A phenylalanine, offering its aromatic ring from a helix that also carries several lysines, was the most distinctive residue of the site addressed here. The target was ribosome-binding factor A from Anaerofustis, or possibly one domain of it, and the binder was a nanobody of 120 residues. All structures and binding effects described here were inferred by computation, and none was observed in an experiment.

Target sequence: MGYRIERVNELIKNELSLLIELELNDPRLKEAIISVVRVKATPDLKYAKVYVSVMGENNKKEEIIGVLDKAKGFLRKSIAKVLNTRNTPELIFELDNSLDYAMHIDEVLAGLDIKDDEYDR

Starting nanobody sequence: EVQLVESGGGLVQPGGSLRLSCTTSTSSIKANVMGWYRQAPGKQRELVASIFSRGRTIYADSMKGRFTISRDNARNTVFLEMNNLTTEDTAVYYCNADFLDSGGGDADYWGQGTQVTVSS

In silico complex, binder last:
Amino acid sequence: MGYRIERVNELIKNELSLLIELELNDPRLKEAIISVVRVKATPDLKYAKVYVSVMGENNKKEEIIGVLDKAKGFLRKSIAKVLNTRNTPELIFELDNSLDYAMHIDEVLAGLDIKDDEYDR
Amino acid sequence: EVQLVESGGGLVQPGGSLRLSCTTSTSSIKANVMGWYRQAPGKQRELVASIFSRGRTIYADSMKGRFTISRDNARNTVFLEMNNLTTEDTAVYYCNADFLDSGGGDADYWGQGTQVTVSS
Repeated sequence: MGYRIERVNELIKNELSLLIELELNDPRLKEAIISVVRVKATPDLKYAKVYVSVMGENNKKEEIIGVLDKAKGFLRKSIAKVLNTRNTPELIFELDNSLDYAMHIDEVLAGLDIKDDEYDR
Repeated sequence: EVQLVESGGGLVQPGGSLRLSCTTSTSSIKANVMGWYRQAPGKQRELVASIFSRGRTIYADSMKGRFTISRDNARNTVFLEMNNLTTEDTAVYYCNADFLDSGGGDADYWGQGTQVTVSS
């Protein structure tokens, strides 16, 4: 079971990467740098969380998630073609914030090092 | 509305071959994915093969290189070459086409199906 879920996650990740790059034609997707970072399907295969990295400002990231969410019916049907499972998970797209979180922490730490208020007071 | 018209089904002996074709009622937009599914009596509909507009193909494992899918994008037509048929290939074969709209949604269409019967 665990072996199968890891294989399912990898198949979904690979197929989604191909679909987003090659088969979706929305121009907003073509203008963005998008990566499928990780997929986590539930053991019962009802749902799969898809973590997506999008380069750019937050409103651009939210726009891209919206485009993917509107396309999730097509994406799920296409993924079903490569899975050998009875059911195909519903897709839940989430932003991967790990890079942004790391950058935010670095900015906070840099701000503490640079702030003049402690010096003046 | 888009209509799909299948042809090429029929009765064939084991080891025989058939070529299915399916044409959409419109040539003004190109289907993003076209393909073939089949449903035997008492079974769930299953994928046979799909082909994307850029030519990438997906086959169900059970077809084992016996079937070949191809498409003519100019005519929005998909073909299925079926070789070395067995009685287990007996089913209604359905054409499918999926069209993406500009908003990310899609429209999925199915034909009425064509019967393939493999019998000695």

Residues are numbered sequentially along each chain, without an antibody numbering scheme. In the starting model, that phenylalanine, the target's Phe74, was surrounded by Asn32 and Val33 of CDR1 and by Asp98, Leu100 and Asp106 of CDR3. Nearby, the target's Lys77 formed salt bridges with the binder's Asp98, Asp106 and Asp108, while its Lys81 met the framework and CDR2. CDR2 also covered a helical stretch of the target running from Glu15 to Glu23. Each round made one mutation in the running best.

The first round, F52Y in CDR2, was predicted to be beneficial. The binder's Phe52 had rested against the target's Leu19 and Glu23. Tyrosine kept those contacts and used its hydroxyl to form a hydrogen bond with the target's Ser78, although the bond from framework Tyr37 to the target's Lys81 dropped out of this model. The gain plausibly came from adding a polar partner while preserving the ring. Tyr52 was carried forward.

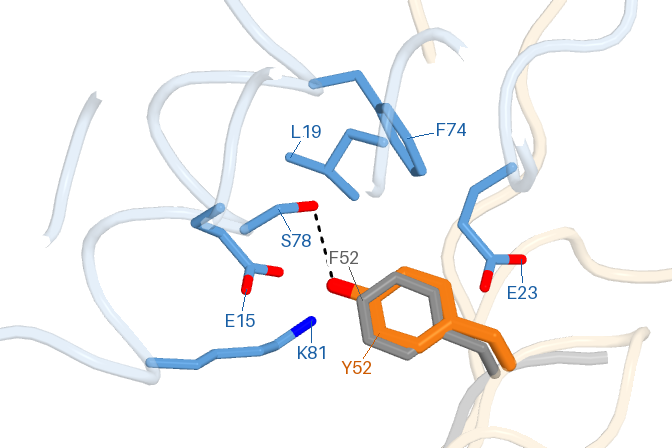
F52Y beside the target's Leu19, Glu23 and Ser78, with the old side chain in gray, the new one in orange and target residues in blue. Each close-up shows one of several predicted models, with close polar atoms joined by dashes; the text counts only contacts that most of the models share.

G104W, in CDR3, was predicted to diminish binding sharply. Gly104 had only grazed the target's Lys70 and Ala71, and tryptophan found no lasting contact. Despite some new contacts elsewhere, the binder's Arg56 lost its salt bridge to the target's Glu23, and Leu100 left the target's Leu24. The bulky indole may have disturbed the loop without supplying any packing of its own. Glycine stayed.

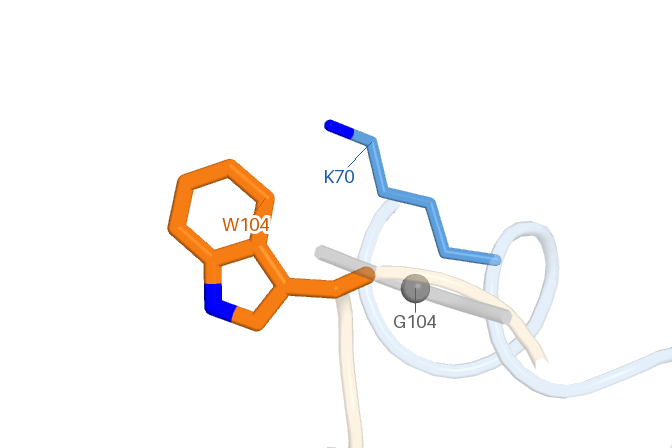
G104W and the target's Lys70.

A deleterious effect was predicted for R54I, in CDR2. Arg54 had lain against the target's Leu22, close to the like charge of its Lys30. Isoleucine removed that apparent repulsion and touched both Leu22 and Glu23, so the contacts did not explain the setback. Arginine was retained.

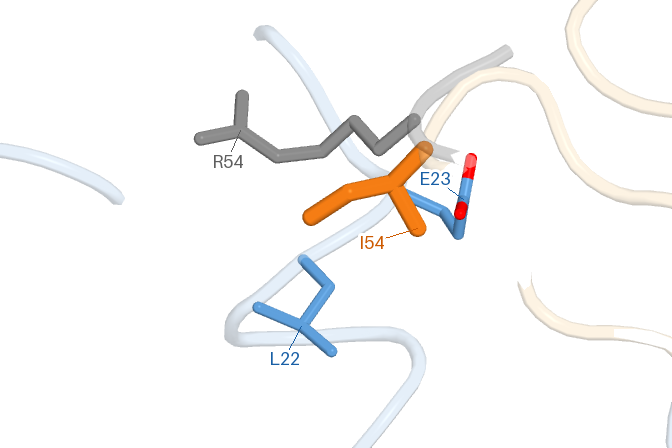
R54I next to the target's Leu22 and Glu23.

Y52R was predicted to be strongly deleterious. Where tyrosine had contacted the target's Leu19, Glu23 and Ser78, the arginine variant could not be placed reliably on the target at all. A positive charge might seem a good match for Glu23, but a flexible, charged chain was probably a poor substitute for a flat ring beside leucine. The running best kept Tyr52.

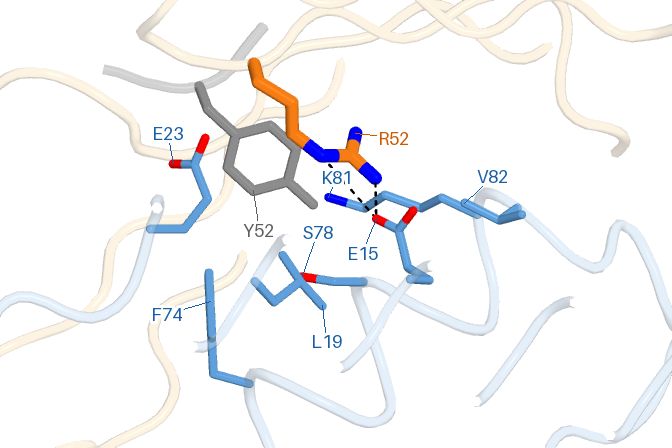
Y52R among the target's Glu15, Leu19, Glu23 and Ser78.

The next round, I58L in CDR2, was predicted to diminish binding. Both isomers lay against the target's Lys81 and Val82. With leucine, however, the target's Glu23 lost its salt bridge to Arg56 and took a hydrogen bond from the binder's Ser53. Moving the side-chain branch by one carbon may have been enough to alter how CDR2 sat. Isoleucine remained.

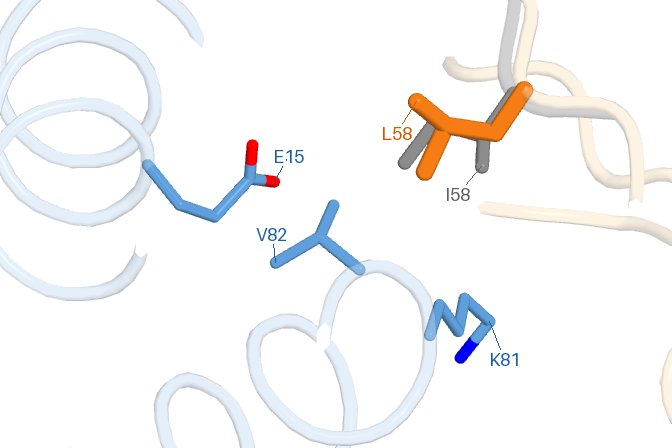
I58L with the target's Lys81 and Val82.

For D108E, in CDR3, the prediction was a boost to binding. Aspartate and glutamate each formed a salt bridge with the target's Lys77, so the contacts alone did not distinguish them. The extra methylene may have let the side chain meet the lysine more comfortably. Glu108 joined Tyr52 in the running best.

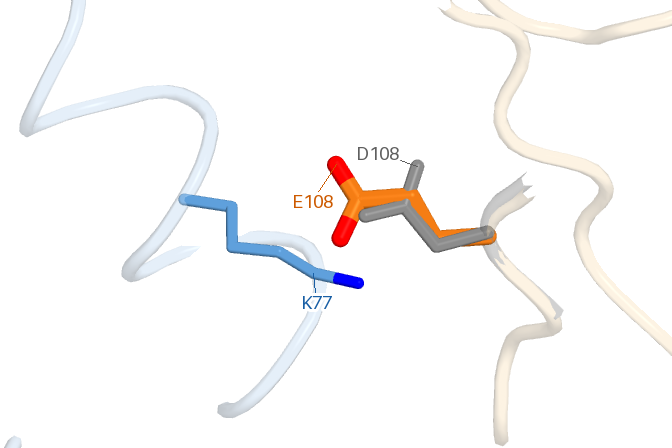
D108E and the target's Lys77.

G104S was predicted to be neutral. Serine gave up glycine's glancing approach to the target's Lys70 and Ala71 and made no steady contact itself. Elsewhere in CDR3, Leu100 reached the target's Ala71 and Ser102 formed a hydrogen bond with its Asp26, to no net advantage. Set beside tryptophan, serine suggested that this position tolerated a small side chain but had little to gain from one. It was not adopted.

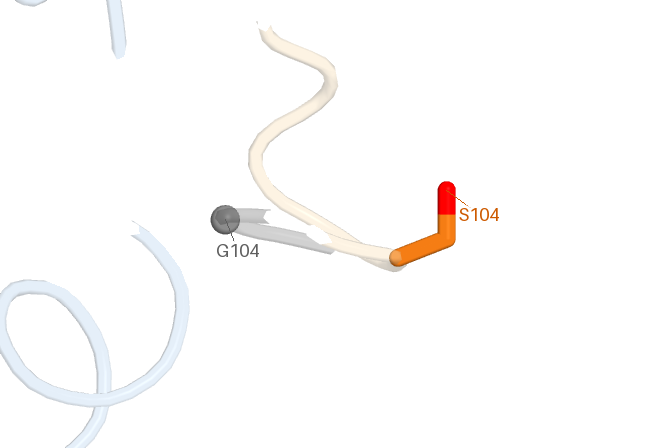
G104S, with the old binder laid onto the new pose and no target residue near enough to be drawn.

D106V, also in CDR3, was predicted to diminish binding greatly. Asp106 had both touched the target's Phe74 and paired with its Lys77. Valine maintained the contact with the ring but could not make the salt bridge. The charge pair thus appeared to be the valuable part, and Asp106 was kept.

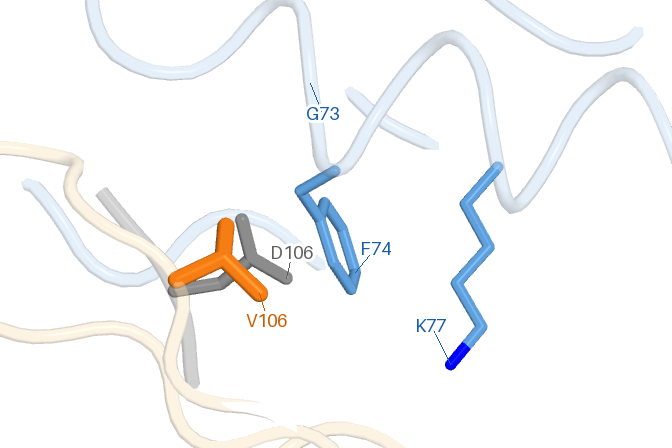
D106V near the target's Gly73, Phe74 and Lys77.

With Y52K, a large deleterious effect was predicted. Tyrosine's fit against the target's Leu19, Glu23 and Ser78 gave way to a model with no dependable binding arrangement. Lysine and arginine had now behaved alike, whereas phenylalanine and tyrosine had both been accommodated, which pointed to a need for an aromatic ring. Tyr52 stayed in place.

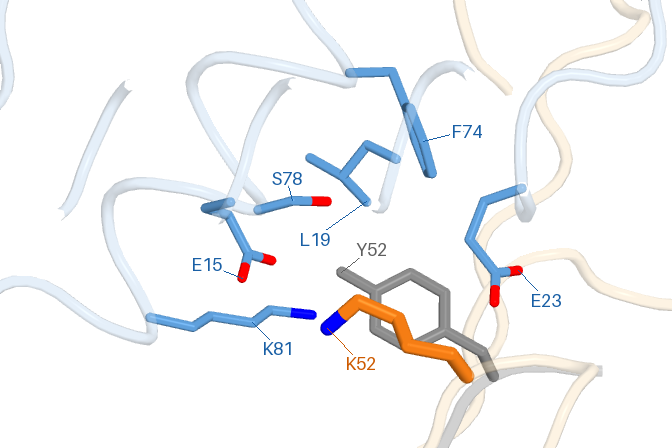
Y52K shown with the target's Leu19, Glu23 and Ser78.

R56Q, in CDR2, was predicted to be highly deleterious. Arg56 had formed salt bridges with the target's Glu15 and Glu23 while lying against its Leu18. With glutamine, the position of the nanobody became uncertain. A shorter, neutral amide presumably could not replace a guanidinium group spanning the acidic side chains, and arginine was retained.

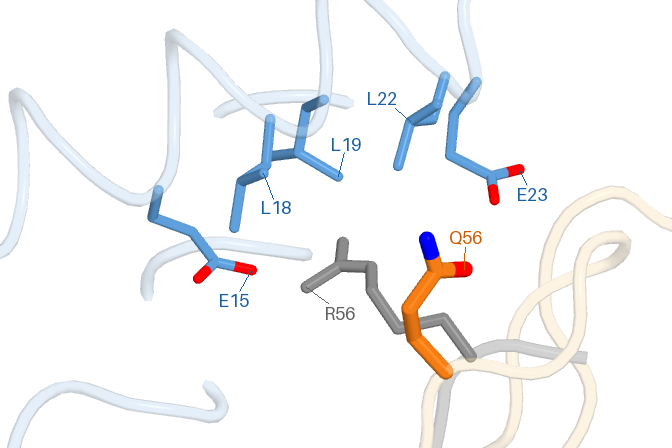
R56Q with the target's Glu15, Leu18 and Glu23.

I58F was predicted to diminish binding markedly. Phenylalanine still touched the target's Lys81 but lost the Val82 contact that isoleucine had made. Several contacts appeared elsewhere, yet Arg56 came away from the target's Leu18 and Asp98 from its Phe74. The ring seemed too large for this spot, perhaps shifting the binder in order to fit. The mutation was discarded.

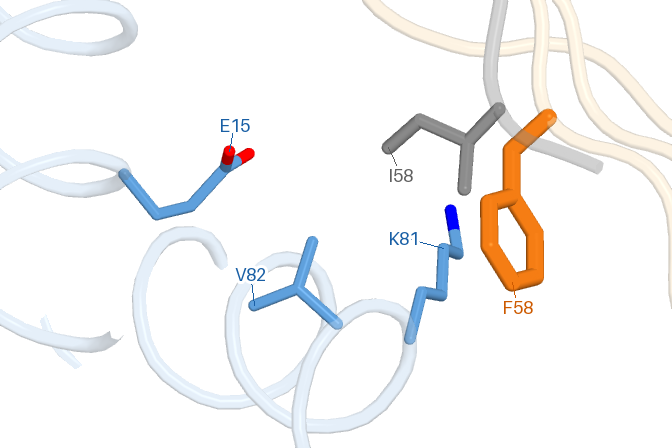
I58F beside the target's Lys81 and Val82.

In CDR3, L100N was predicted to be deleterious. Leu100 had connected the target's Phe74 with Leu24, which lies in a loop, whereas asparagine reached only Phe74. A polar amide was probably less suited to these hydrophobic neighbors, so leucine remained.

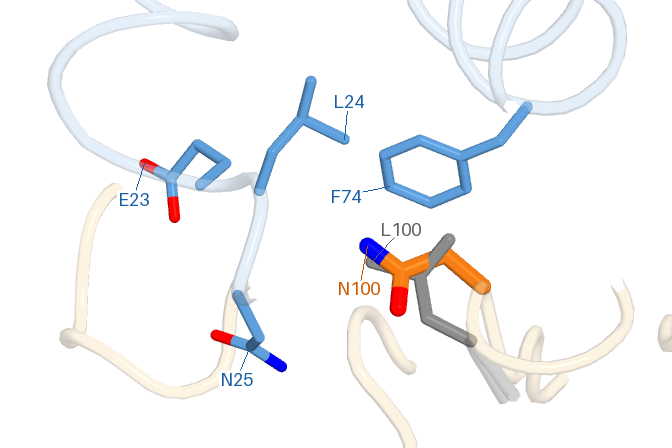
L100N with the target's Leu24 and Phe74.

L100F, at the same position, was predicted to diminish binding. Phenylalanine preserved the contacts with the target's Leu24 and Phe74 and extended to its Lys70 and Ala71. The binder's Ser53 and Ser102 also gained hydrogen bonds to the target's Glu23 and Asp26, respectively. These additions did not account for the outcome, and they showed that a broader footprint need not mean better predicted binding. Leu100 was kept.

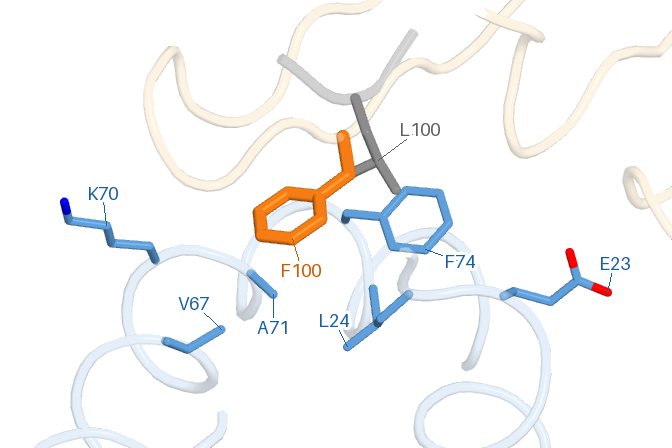
L100F among the target's Leu24, Lys70, Ala71 and Phe74.

A beneficial effect was predicted for D98I, in CDR3. Asp98 had touched the target's Phe74 and formed a salt bridge with its Lys77, while isoleucine made nonpolar contact with both. Around it, the binder's Asp106 gained a hydrogen bond to the backbone of Phe74, Val33 switched from Phe74 to the target's Lys81, and Glu108 lost its salt bridge to Lys77. A hydrocarbon likely suited the aromatic ring and the lysine's aliphatic stem better than a carboxylate did, particularly with Asp106 still there to pair with the charge. Ile98 entered the running best.

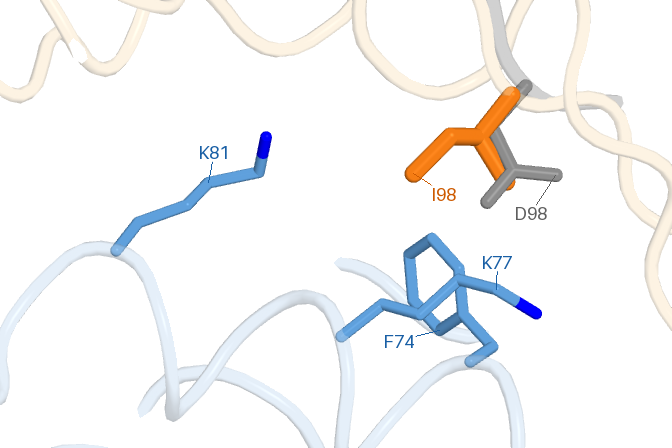
D98I with the target's Phe74, Lys77 and Lys81.

S50G, in CDR2, was predicted to diminish binding severely. Ser50 had sat against the target's Lys81 and hydrogen-bonded to it, and the glycine variant yielded no trustworthy model of the complex. Loss of the hydroxyl, added backbone flexibility, or both could have been responsible. Serine was retained.

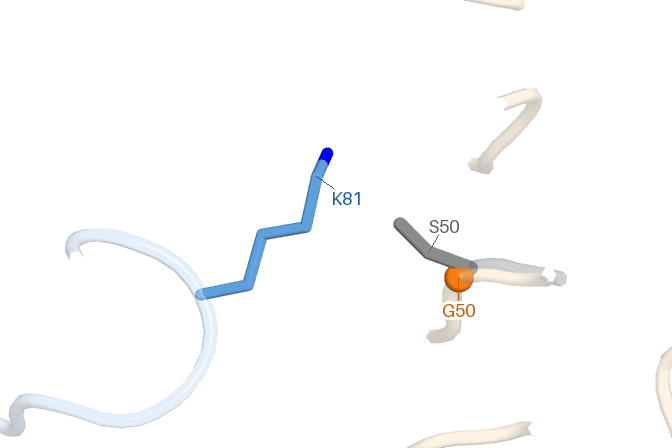
S50G and the target's Lys81, with the variant laid onto the earlier design's pose.

I58S was predicted to be strongly deleterious. Serine only brushed the target's Lys81 and Val82, against which isoleucine had fitted closely. The rest of CDR2 changed too: Ser50 lost its hydrogen bond to Lys81, Tyr52 traded the target's Ser78 for its Glu15, and Arg56 lost its salt bridge to Glu23. Since isomeric, larger and smaller replacements had all fared worse, the particular shape of Ile58 appeared to help seat this region, and it stayed.

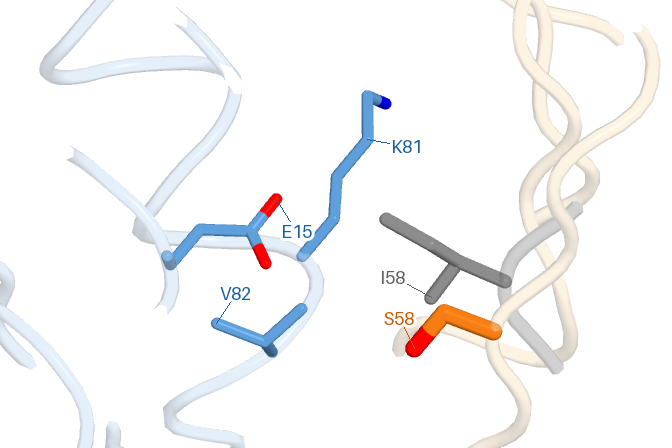
I58S near the target's Glu15, Lys81 and Val82.

E108D, which restored the original aspartate, was predicted to diminish binding. In the running best, Glu108 leaned against the target's Lys77 without a salt bridge. Aspartate kept the contact and regained the bridge, so the contacts offered no explanation. Glutamate had now been preferred with either Asp98 or Ile98 present, which suggested that its length mattered more than the bridge itself. Glu108 was kept.

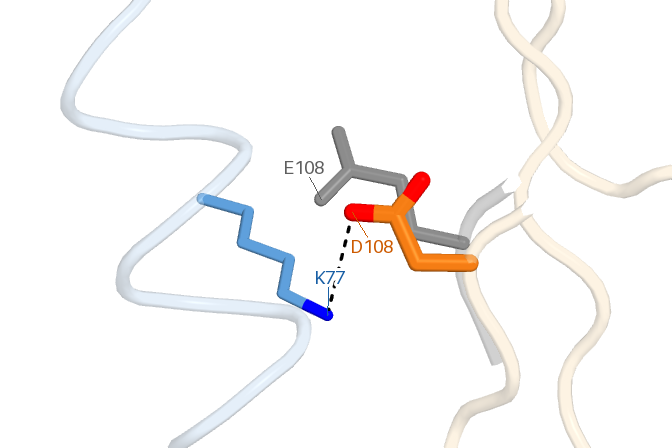
E108D alongside the target's Lys77.

The best design overall was F52Y/D98I/D108E. It was predicted to bind far better than the starting nanobody, and its interface was modelled with confidence.

Final nanobody sequence: EVQLVESGGGLVQPGGSLRLSCTTSTSSIKANVMGWYRQAPGKQRELVASIYSRGRTIYADSMKGRFTISRDNARNTVFLEMNNLTTEDTAVYYCNAIFLDSGGGDAEYWGQGTQVTVSS

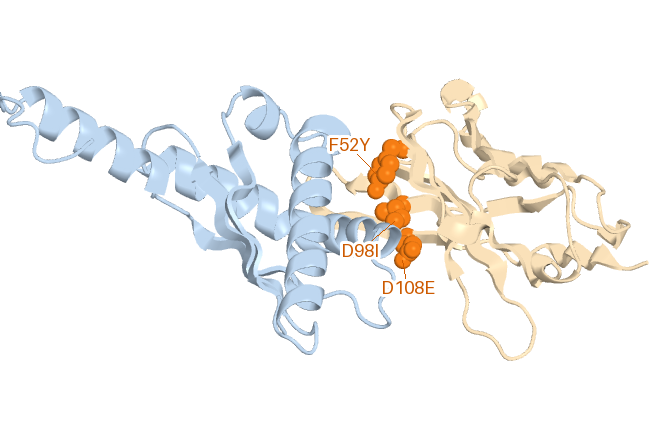
The whole final complex, with the target in pale blue, the binder in pale orange and the side chains that differ from the start as orange spheres.

Taken together, the predictions favored a binder that met the target's Phe74 with medium-sized aliphatic side chains, Ile98 and Leu100, and its Lys77 with a well-placed carboxylate, Asp106, supported by the longer glutamate at position 108. At the target's Lys81 and Val82, they favored the small hydroxyl-bearing Ser50 and the branched Ile58. The stretch from Glu15 to Glu23 was best served by Arg56 between the target's glutamates, Arg54 against its Leu22, and an aromatic ring at position 52, preferably tyrosine with its reach to Ser78.

The predictions weighed against replacing that ring with a positive charge, neutralizing binder positions 56 or 106, removing the side chain at 50, reshaping 58, putting a polar or aromatic residue at 100, or adding bulk at 104. Salt bridges were best judged individually: those of Arg56 and Asp106 appeared to anchor the modelled interface, while that of Asp98 was worth exchanging for hydrophobic contact.